The binder covers a largely helical surface of its target, where hydrophobic side chains lie among charged ones, and reaches a tyrosine on a neighbouring loop. The target is a DUF1257 domain-containing protein from Thermodesulfobacteriota, and the binder is a nanobody.

Target sequence: MSHVSHIQLKIYDLSAIKRACSRMGFRFMENQKTYIWYGKLVEPEKYPLPPGITEEELGHCDHAIQIPNARYEIGIIKRNGSYMLLCDFWDSKLKRAIGENGGLLKQAYGVEVIKEAVRKKRYSYNEKQVNSGIELTITL

Starting nanobody: QLQLVESGGGLVQAGGSMRLSCAASGTIDDYIMGWHRQAPGKQRELVAKIGNGATYYDDSVKGRFTISRDNTKNTVYLQMNSLKVEDTAVYYCAADDTRDLSLTYWGQGTQVTVSS

The predicted pose of the binder on its target:
Amino acid sequence: MSHVSHIQLKIYDLSAIKRACSRMGFRFMENQKTYIWYGKLVEPEKYPLPPGITEEELGHCDHAIQIPNARYEIGIIKRNGSYMLLCDFWDSKLKRAIGENGGLLKQAYGVEVIKEAVRKKRYSYNEKQVNSGIELTITL
Amino acid sequence: QLQLVESGGGLVQAGGSMRLSCAASGTIDDYIMGWHRQAPGKQRELVAKIGNGATYYDDSVKGRFTISRDNTKNTVYLQMNSLKVEDTAVYYCAADDTRDLSLTYWGQGTQVTVSS
């Protein structure tokens, strides 16, 4: 049965999801306004629409992720200052690439956010020492 | 504003183990939680961080320390094994807001002393 599902992940940082895509061998398609899915609702009482998404909005997005050898794509949709991810898990190659419920993509995104948090802390420390008159080489 | 309270520090022999806890005043779901430490006369250094689905460890503690979180209890833990004298420090809990990574909240710290 085909249906579009919400990956339980809020994205605040597009640069982090871009880096996650690169690490997983996926293509981030900036400003791609549609994503490929089955194209029809099947058993909508059993498989409800994603939260805050109407039937007419399915297959529409702000950006997309393309996965090598997968038929379907992942839609990235802007909502209330963050991004949500939608895809049709009926594509077994997509499901294998991102894991059950998108767990592998969630992990990759989480790693890139942690890397940025670590980087910002080290950079902030070096700037304070320079502002106090201590000369340091900034290393990221 | 998230408030953080560390506990579980104290005196331990080298080779021993200790578990630190950090209780948050609210939900930690949107935070990267972490531990830092500051030894006497040294600058504060990162020990470990945990997000949702990912962890980071400083090389000096990798394989000996384990960070974990329980979002239902708004609590973060640091399990410290095979402790060394050089692990002696004040340990601080930290929370980085994933909505704005420039915002970090700190606990008051808990002393860990490792005797030889």

Numbering is sequential along each chain and follows no antibody scheme. All structures and effects here come from computation, not from experiment. Each variant makes replacements in the running best, initially the starting nanobody, within its binding loops CDR1, CDR2 and CDR3.

## Variant 1

D30M, D96W and T104Y enlarge three polar binder residues. D30 grazes target Y12, D96 grazes A117 and K121, and T104 hydrogen-bonds to K121. Predicted binding is greatly reduced, and no reliable pose emerges. Removing an acid and a hydrogen-bond partner beside the target lysine may contribute.

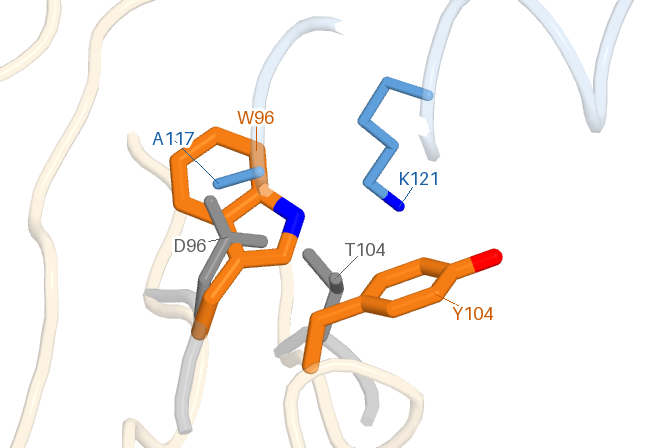
D96W and T104Y on the earlier pose near target A117 and K121, with old side chains gray, new ones orange and target residues blue. These views use one predicted model apiece and draw its polar contacts as dashes; some don't hold up in repeat predictions, and the text doesn't count them.

## Variant 2

Here D96W accompanies A54Q and R99E. Binder A54 rests against target G110 and V111, and R99 against Y12. By the model, this variant is far less likely to bind. Its placement is uncertain, but glutamine may be too long where alanine approaches the helix so closely.

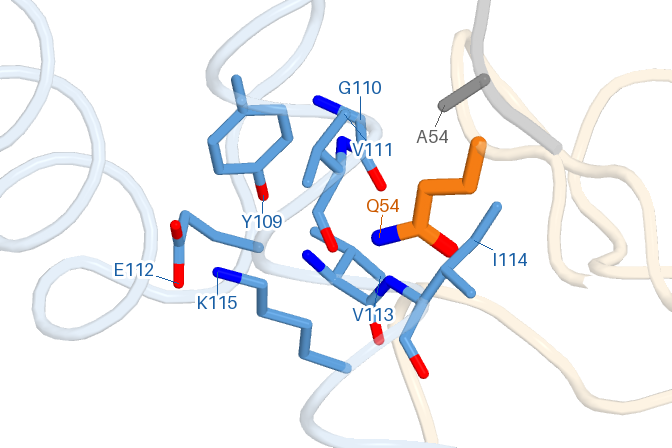
A54Q laid onto the earlier pose, beside target G110 and V111.

## Variant 3

I32Y, A54Y and T104D alter contacts along the helix: binder I32 lies on target V113 and I114, A54 on G110 and V111, and T104 on K121. The set is predicted to impair binding severely. No dependable pose remains, perhaps because two added rings hold the surfaces apart.

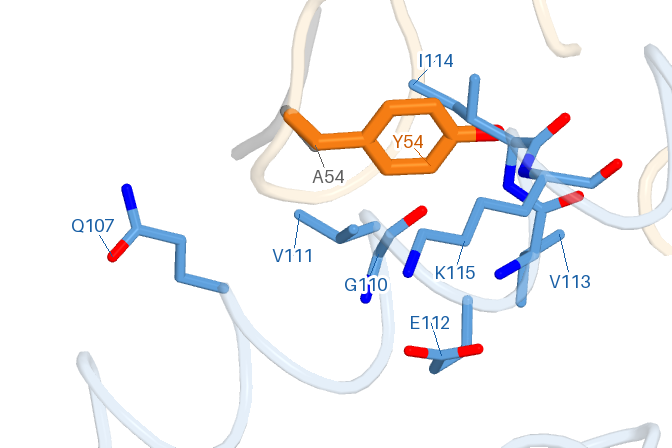
A54Y on the earlier pose, with target Q107, G110, V111 and I114.

## Variant 4

The replacements are G53Q, Y56V and R99W. Binder G53 brushes target Q107, Y56 lies against I114 and V118 while hydrogen-bonding to R122, and R99 touches Y12. Predicted binding is reduced. The nanobody cannot be placed with confidence, so the contacts offer no explanation.

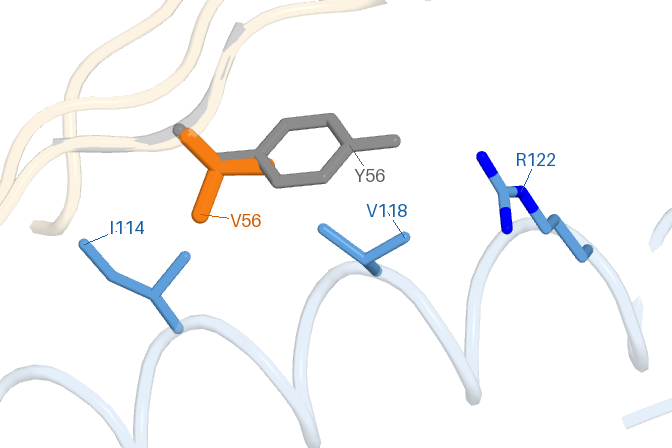
Y56V on the earlier pose, near target I114, V118 and R122.

## Variant 5

Y56L exchanges that same binder tyrosine for leucine, alongside D58R and T98V. D58 has no lasting target contact, and T98 only skims target Y12 and V113. The combination is predicted to improve binding and becomes the running best.

Binder V98 now packs against target Y12, and D30 both packs and hydrogen-bonds there. L56 keeps only I114, while framework residues Q43 and L46 let go of target Y125 and V118, respectively. Valine has a methyl where threonine has a hydroxyl, which suits an aromatic neighbour. A better fit around Y12 may outweigh the losses, though no single replacement can take the credit.

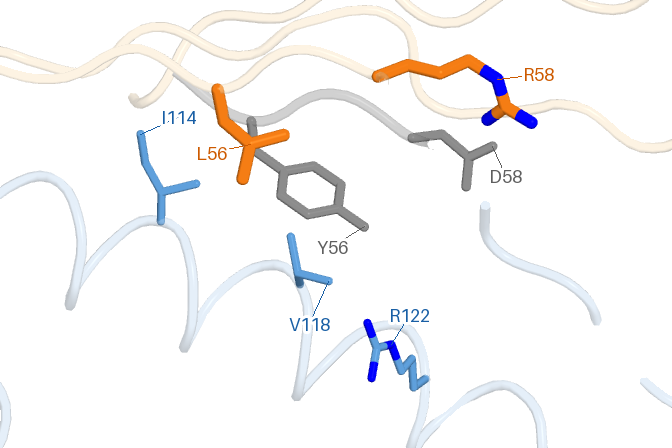
Y56L and D58R, with target I114, V118 and R122.

## Variant 6

L56F, D97G and L103K change one binder residue that touches target I114 and two without steady contacts. This variant is less likely to bind, by the model. F56 still meets I114, and the other two remain unengaged. The contacts do not explain the decline, although glycine might loosen CDR3.

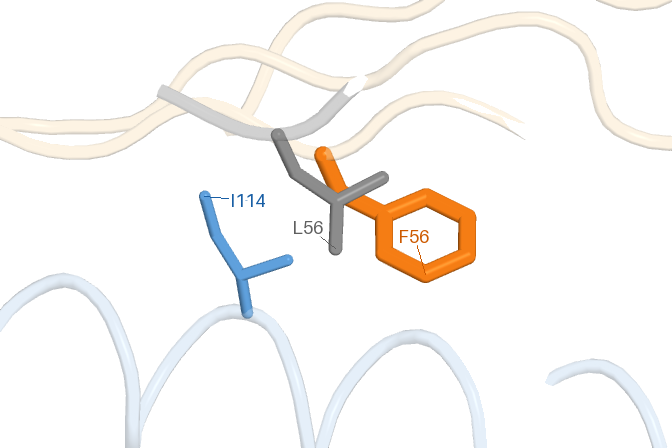
L56F beside target I114.

## Variant 7

I32M, N52I and R99Q involve all three loops. Binder I32 sits on target V113 and I114, N52 grazes K106, and R99 leans on Y12. Predicted binding is sharply reduced, with no trustworthy pose. Methionine is still hydrophobic, so the branched shape of isoleucine may matter, but either other replacement could be responsible.

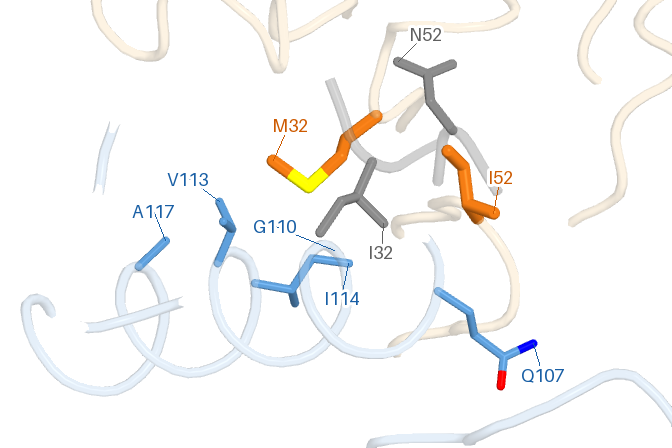
I32M and N52I, with target Q107, G110, V113 and I114.

## Variant 8

K49A comes with A54M and R99Y. Binder K49 lies along target I114 and V118, close to the like charge of K121; A54 meets G110 and V111, and R99 meets Y12. These replacements are predicted to diminish binding greatly, and the pose is unresolved. Any relief of repulsion may be outweighed by lost lysine packing or crowding at position 54.

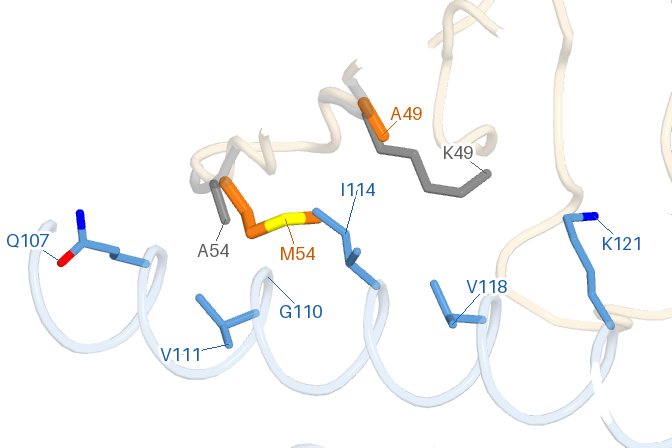
A54M and K49A on the earlier pose, with target G110, V111, I114, V118 and K121.

## Variant 9

G53D, A54G and S102G remove one glycine and introduce two. Binder G53 and S102 lightly touch target Q107 and K120, respectively, while A54 contacts G110 and V111. The model makes binding much less likely and finds no convincing pose. Losing alanine's methyl could cost packing, and the new glycines could make both loops more mobile.

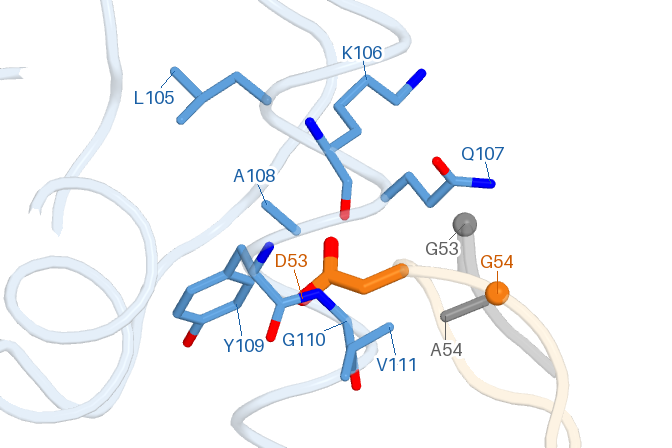
A54G and G53D on the earlier pose, along target L105 to V111.

## Variant 10

The replacements are D30L, N52Y and L101P. Binder D30 hydrogen-bonds to target Y12, N52 brushes K106, and L101 covers E116, A117 and K120. Binding is predicted to be strongly impaired, and placement is unreliable. Leucine's side chain cannot keep the hydrogen bond, and proline may distort CDR3.

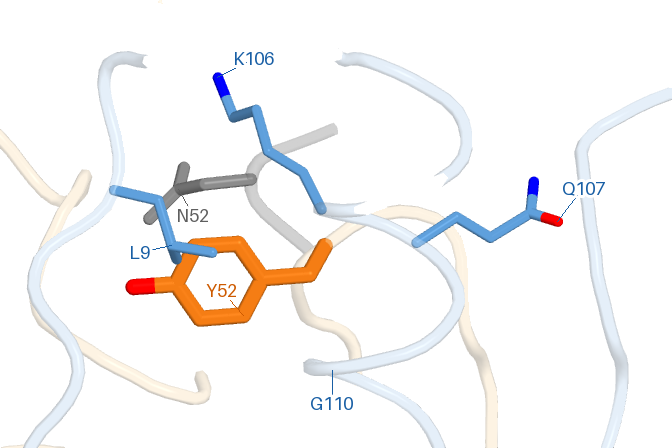
N52Y among target L9, K106, Q107 and G110.

## Variant 11

D30R reverses a binder charge beside target Y12. I32E adds a charge against V113 and I114, and L101R adds one against E116, A117 and K120. Predicted binding is again greatly reduced, without a credible pose. Burying glutamate against hydrophobic side chains is probably costly, and either arginine could be repelled by nearby target lysines.

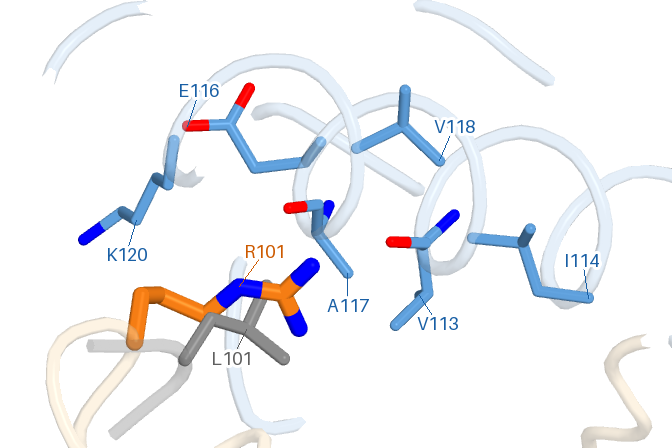
L101R on the earlier pose, near target E116, A117 and K120.

## Variant 12

L56F returns, now with V98T and R99K. Binder L56 contacts target I114, while V98 and R99 both rest on Y12. Together they are predicted to diminish binding. F56 touches target L140 instead of I114, T98 only skims Y12 and V113, and K99 stays on Y12. Looser packing at position 56 or 98 is a plausible cause.

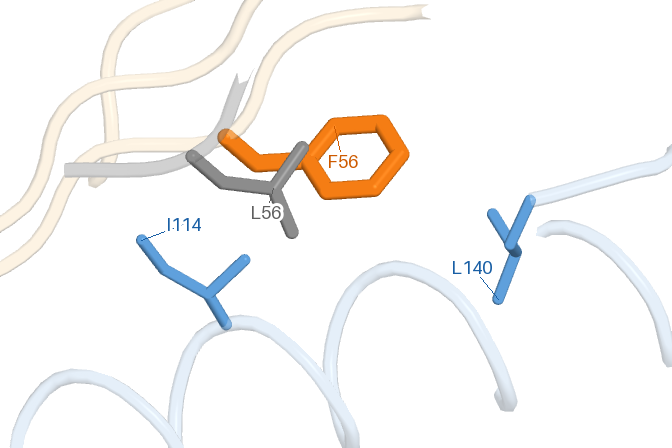
L56F with target I114 and L140.

## Variant 13

G53P, L56I and D96Y are made together. In the running best, binder G53 grazes target Q107, L56 touches I114, and D96 forms a salt bridge with K121. By the model, the result is far less likely to bind. No firm pose is found. Tyrosine cannot preserve the salt bridge, and proline may forbid a backbone shape that glycine allows.

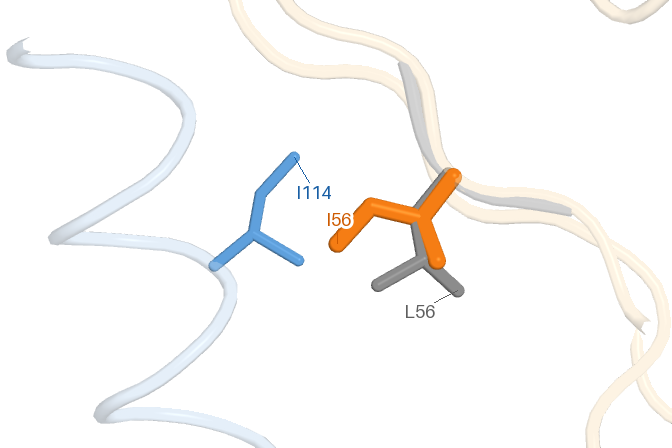
L56I laid onto the earlier pose, beside target I114.

## Variant 14

G51F joins L56Y and R99K. Binder G51 scarcely reaches target I114, L56 rests on it, and R99 rests on Y12. The set is predicted to boost binding greatly and becomes the running best.

The pose shifts, and F51 spreads across target Y109, G110, V113 and I114. The backbone of binder G53 gains a hydrogen bond to Q107, while Y56 and K99 keep their predecessors' partners. A glycine such as target G110 leaves a hollow on a helix, and the phenyl ring plausibly fills it. The contacts thus point to G51F, although it is not tested alone.

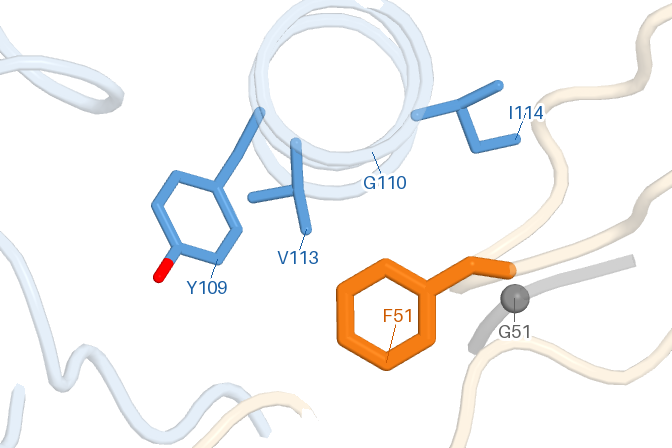
G51F with target Y109, G110, V113 and I114.

## Variant 15

I32V, N52F and L101T shorten two side chains and enlarge another. Binder I32 contacts target V113 and I114, N52 now lies against K106, and L101 covers E116 and A117. Predicted binding is steeply reduced. V32 hardly reaches its partners, T101 retains only A117, and F52 meets target L9 instead of K106. The shorter side chains probably leave gaps along the helix.

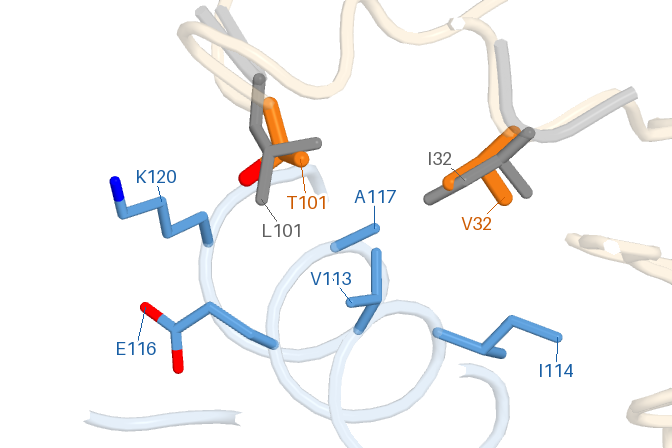
L101T and I32V, with target V113, I114, E116 and A117.

## Variant 16

F51W, A54M and L103Y all add bulk. Binder F51 spans target Y109, G110, V113 and I114, A54 meets G110 and V111, and L103 has no steady partner. They are predicted to impair binding severely.

W51 keeps only G110 and V113, and M54 trades V111 for Q107. Binder I32 and K49 both lose target I114, and D30 loses a salt bridge with target K10. Such widespread losses suggest that oversized side chains wedge the interface open.

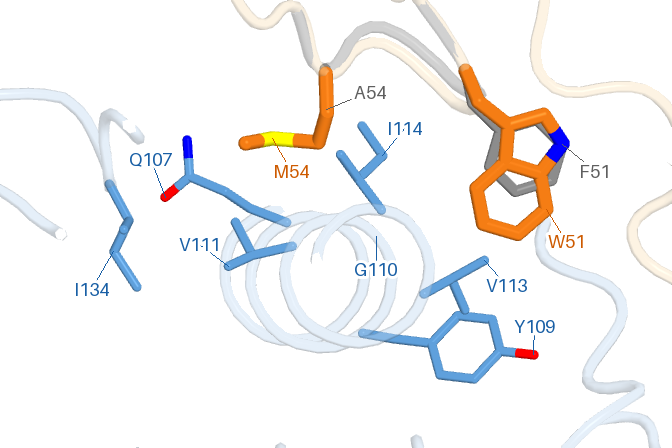
F51W and A54M, with the old binder laid onto the new pose, near target Q107, G110, V113 and I114.

## Variant 17

The replacements are I50V, F51D and L103E. Binder I50 brushes target I114, F51 covers the patch around G110, and L103 makes no lasting contact. This variant is much less likely to bind, by the model, and has no reliable pose. Aspartate removes the ring and probably leaves a charge facing nonpolar surface.

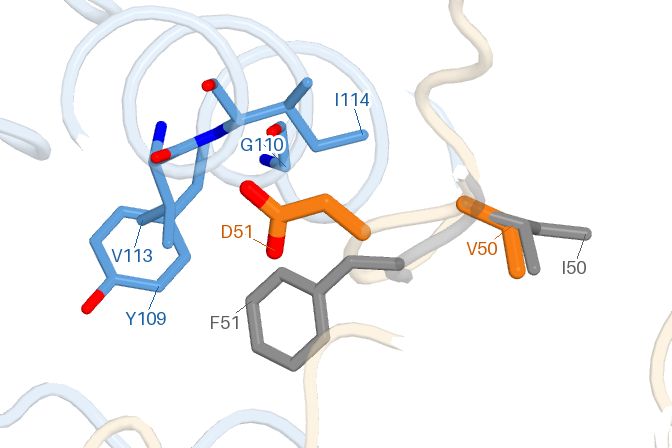
F51D and I50V on the earlier pose, with target Y109, G110, V113 and I114.

## What the predictions favor

Variant 14 is the overall best, with a confidently modelled interface and greatly improved predicted binding over the start. It carries G51F, D58R, T98V and R99K, with position 56 back at tyrosine.

Final nanobody: QLQLVESGGGLVQAGGSMRLSCAASGTIDDYIMGWHRQAPGKQRELVAKIFNGATYYRDSVKGRFTISRDNTKNTVYLQMNSLKVEDTAVYYCAADDVKDLSLTYWGQGTQVTVSS

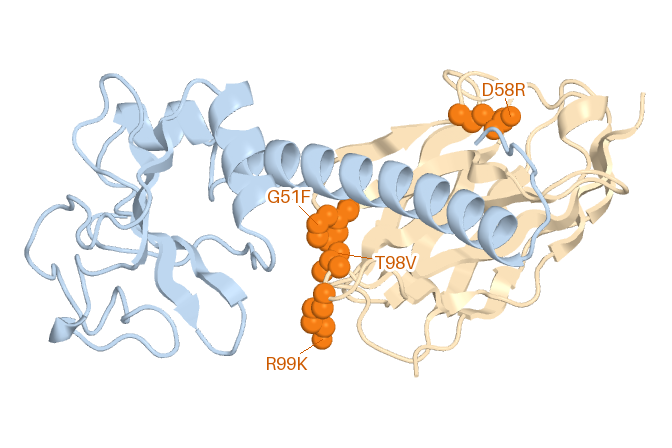
The final complex, with the target pale blue, the binder pale orange and side chains that differ from the start as orange spheres.

Because replacements always come in groups, preferences at single positions are inferences. The predictions favor closely fitted hydrophobic side chains on the target helix: binder F51 over G110 and its neighbours, I32 on V113 and I114, the small A54 against G110 and V111, and L101 on E116 and A117. Binder K49 and Y56 add packing around target I114.

At the edges, they favor binder V98 and a long, basic residue at 99 against target Y12, with D30 pairing with both Y12 and K10. Binder N52 rests on target K106, while the G53 backbone and T104 hydrogen-bond to Q107 and K121, respectively. They disfavor acids on the hydrophobic patch, shorter side chains at 32 and 101, proline in the contacting loops, and anything larger than phenylalanine at 51 or alanine at 54.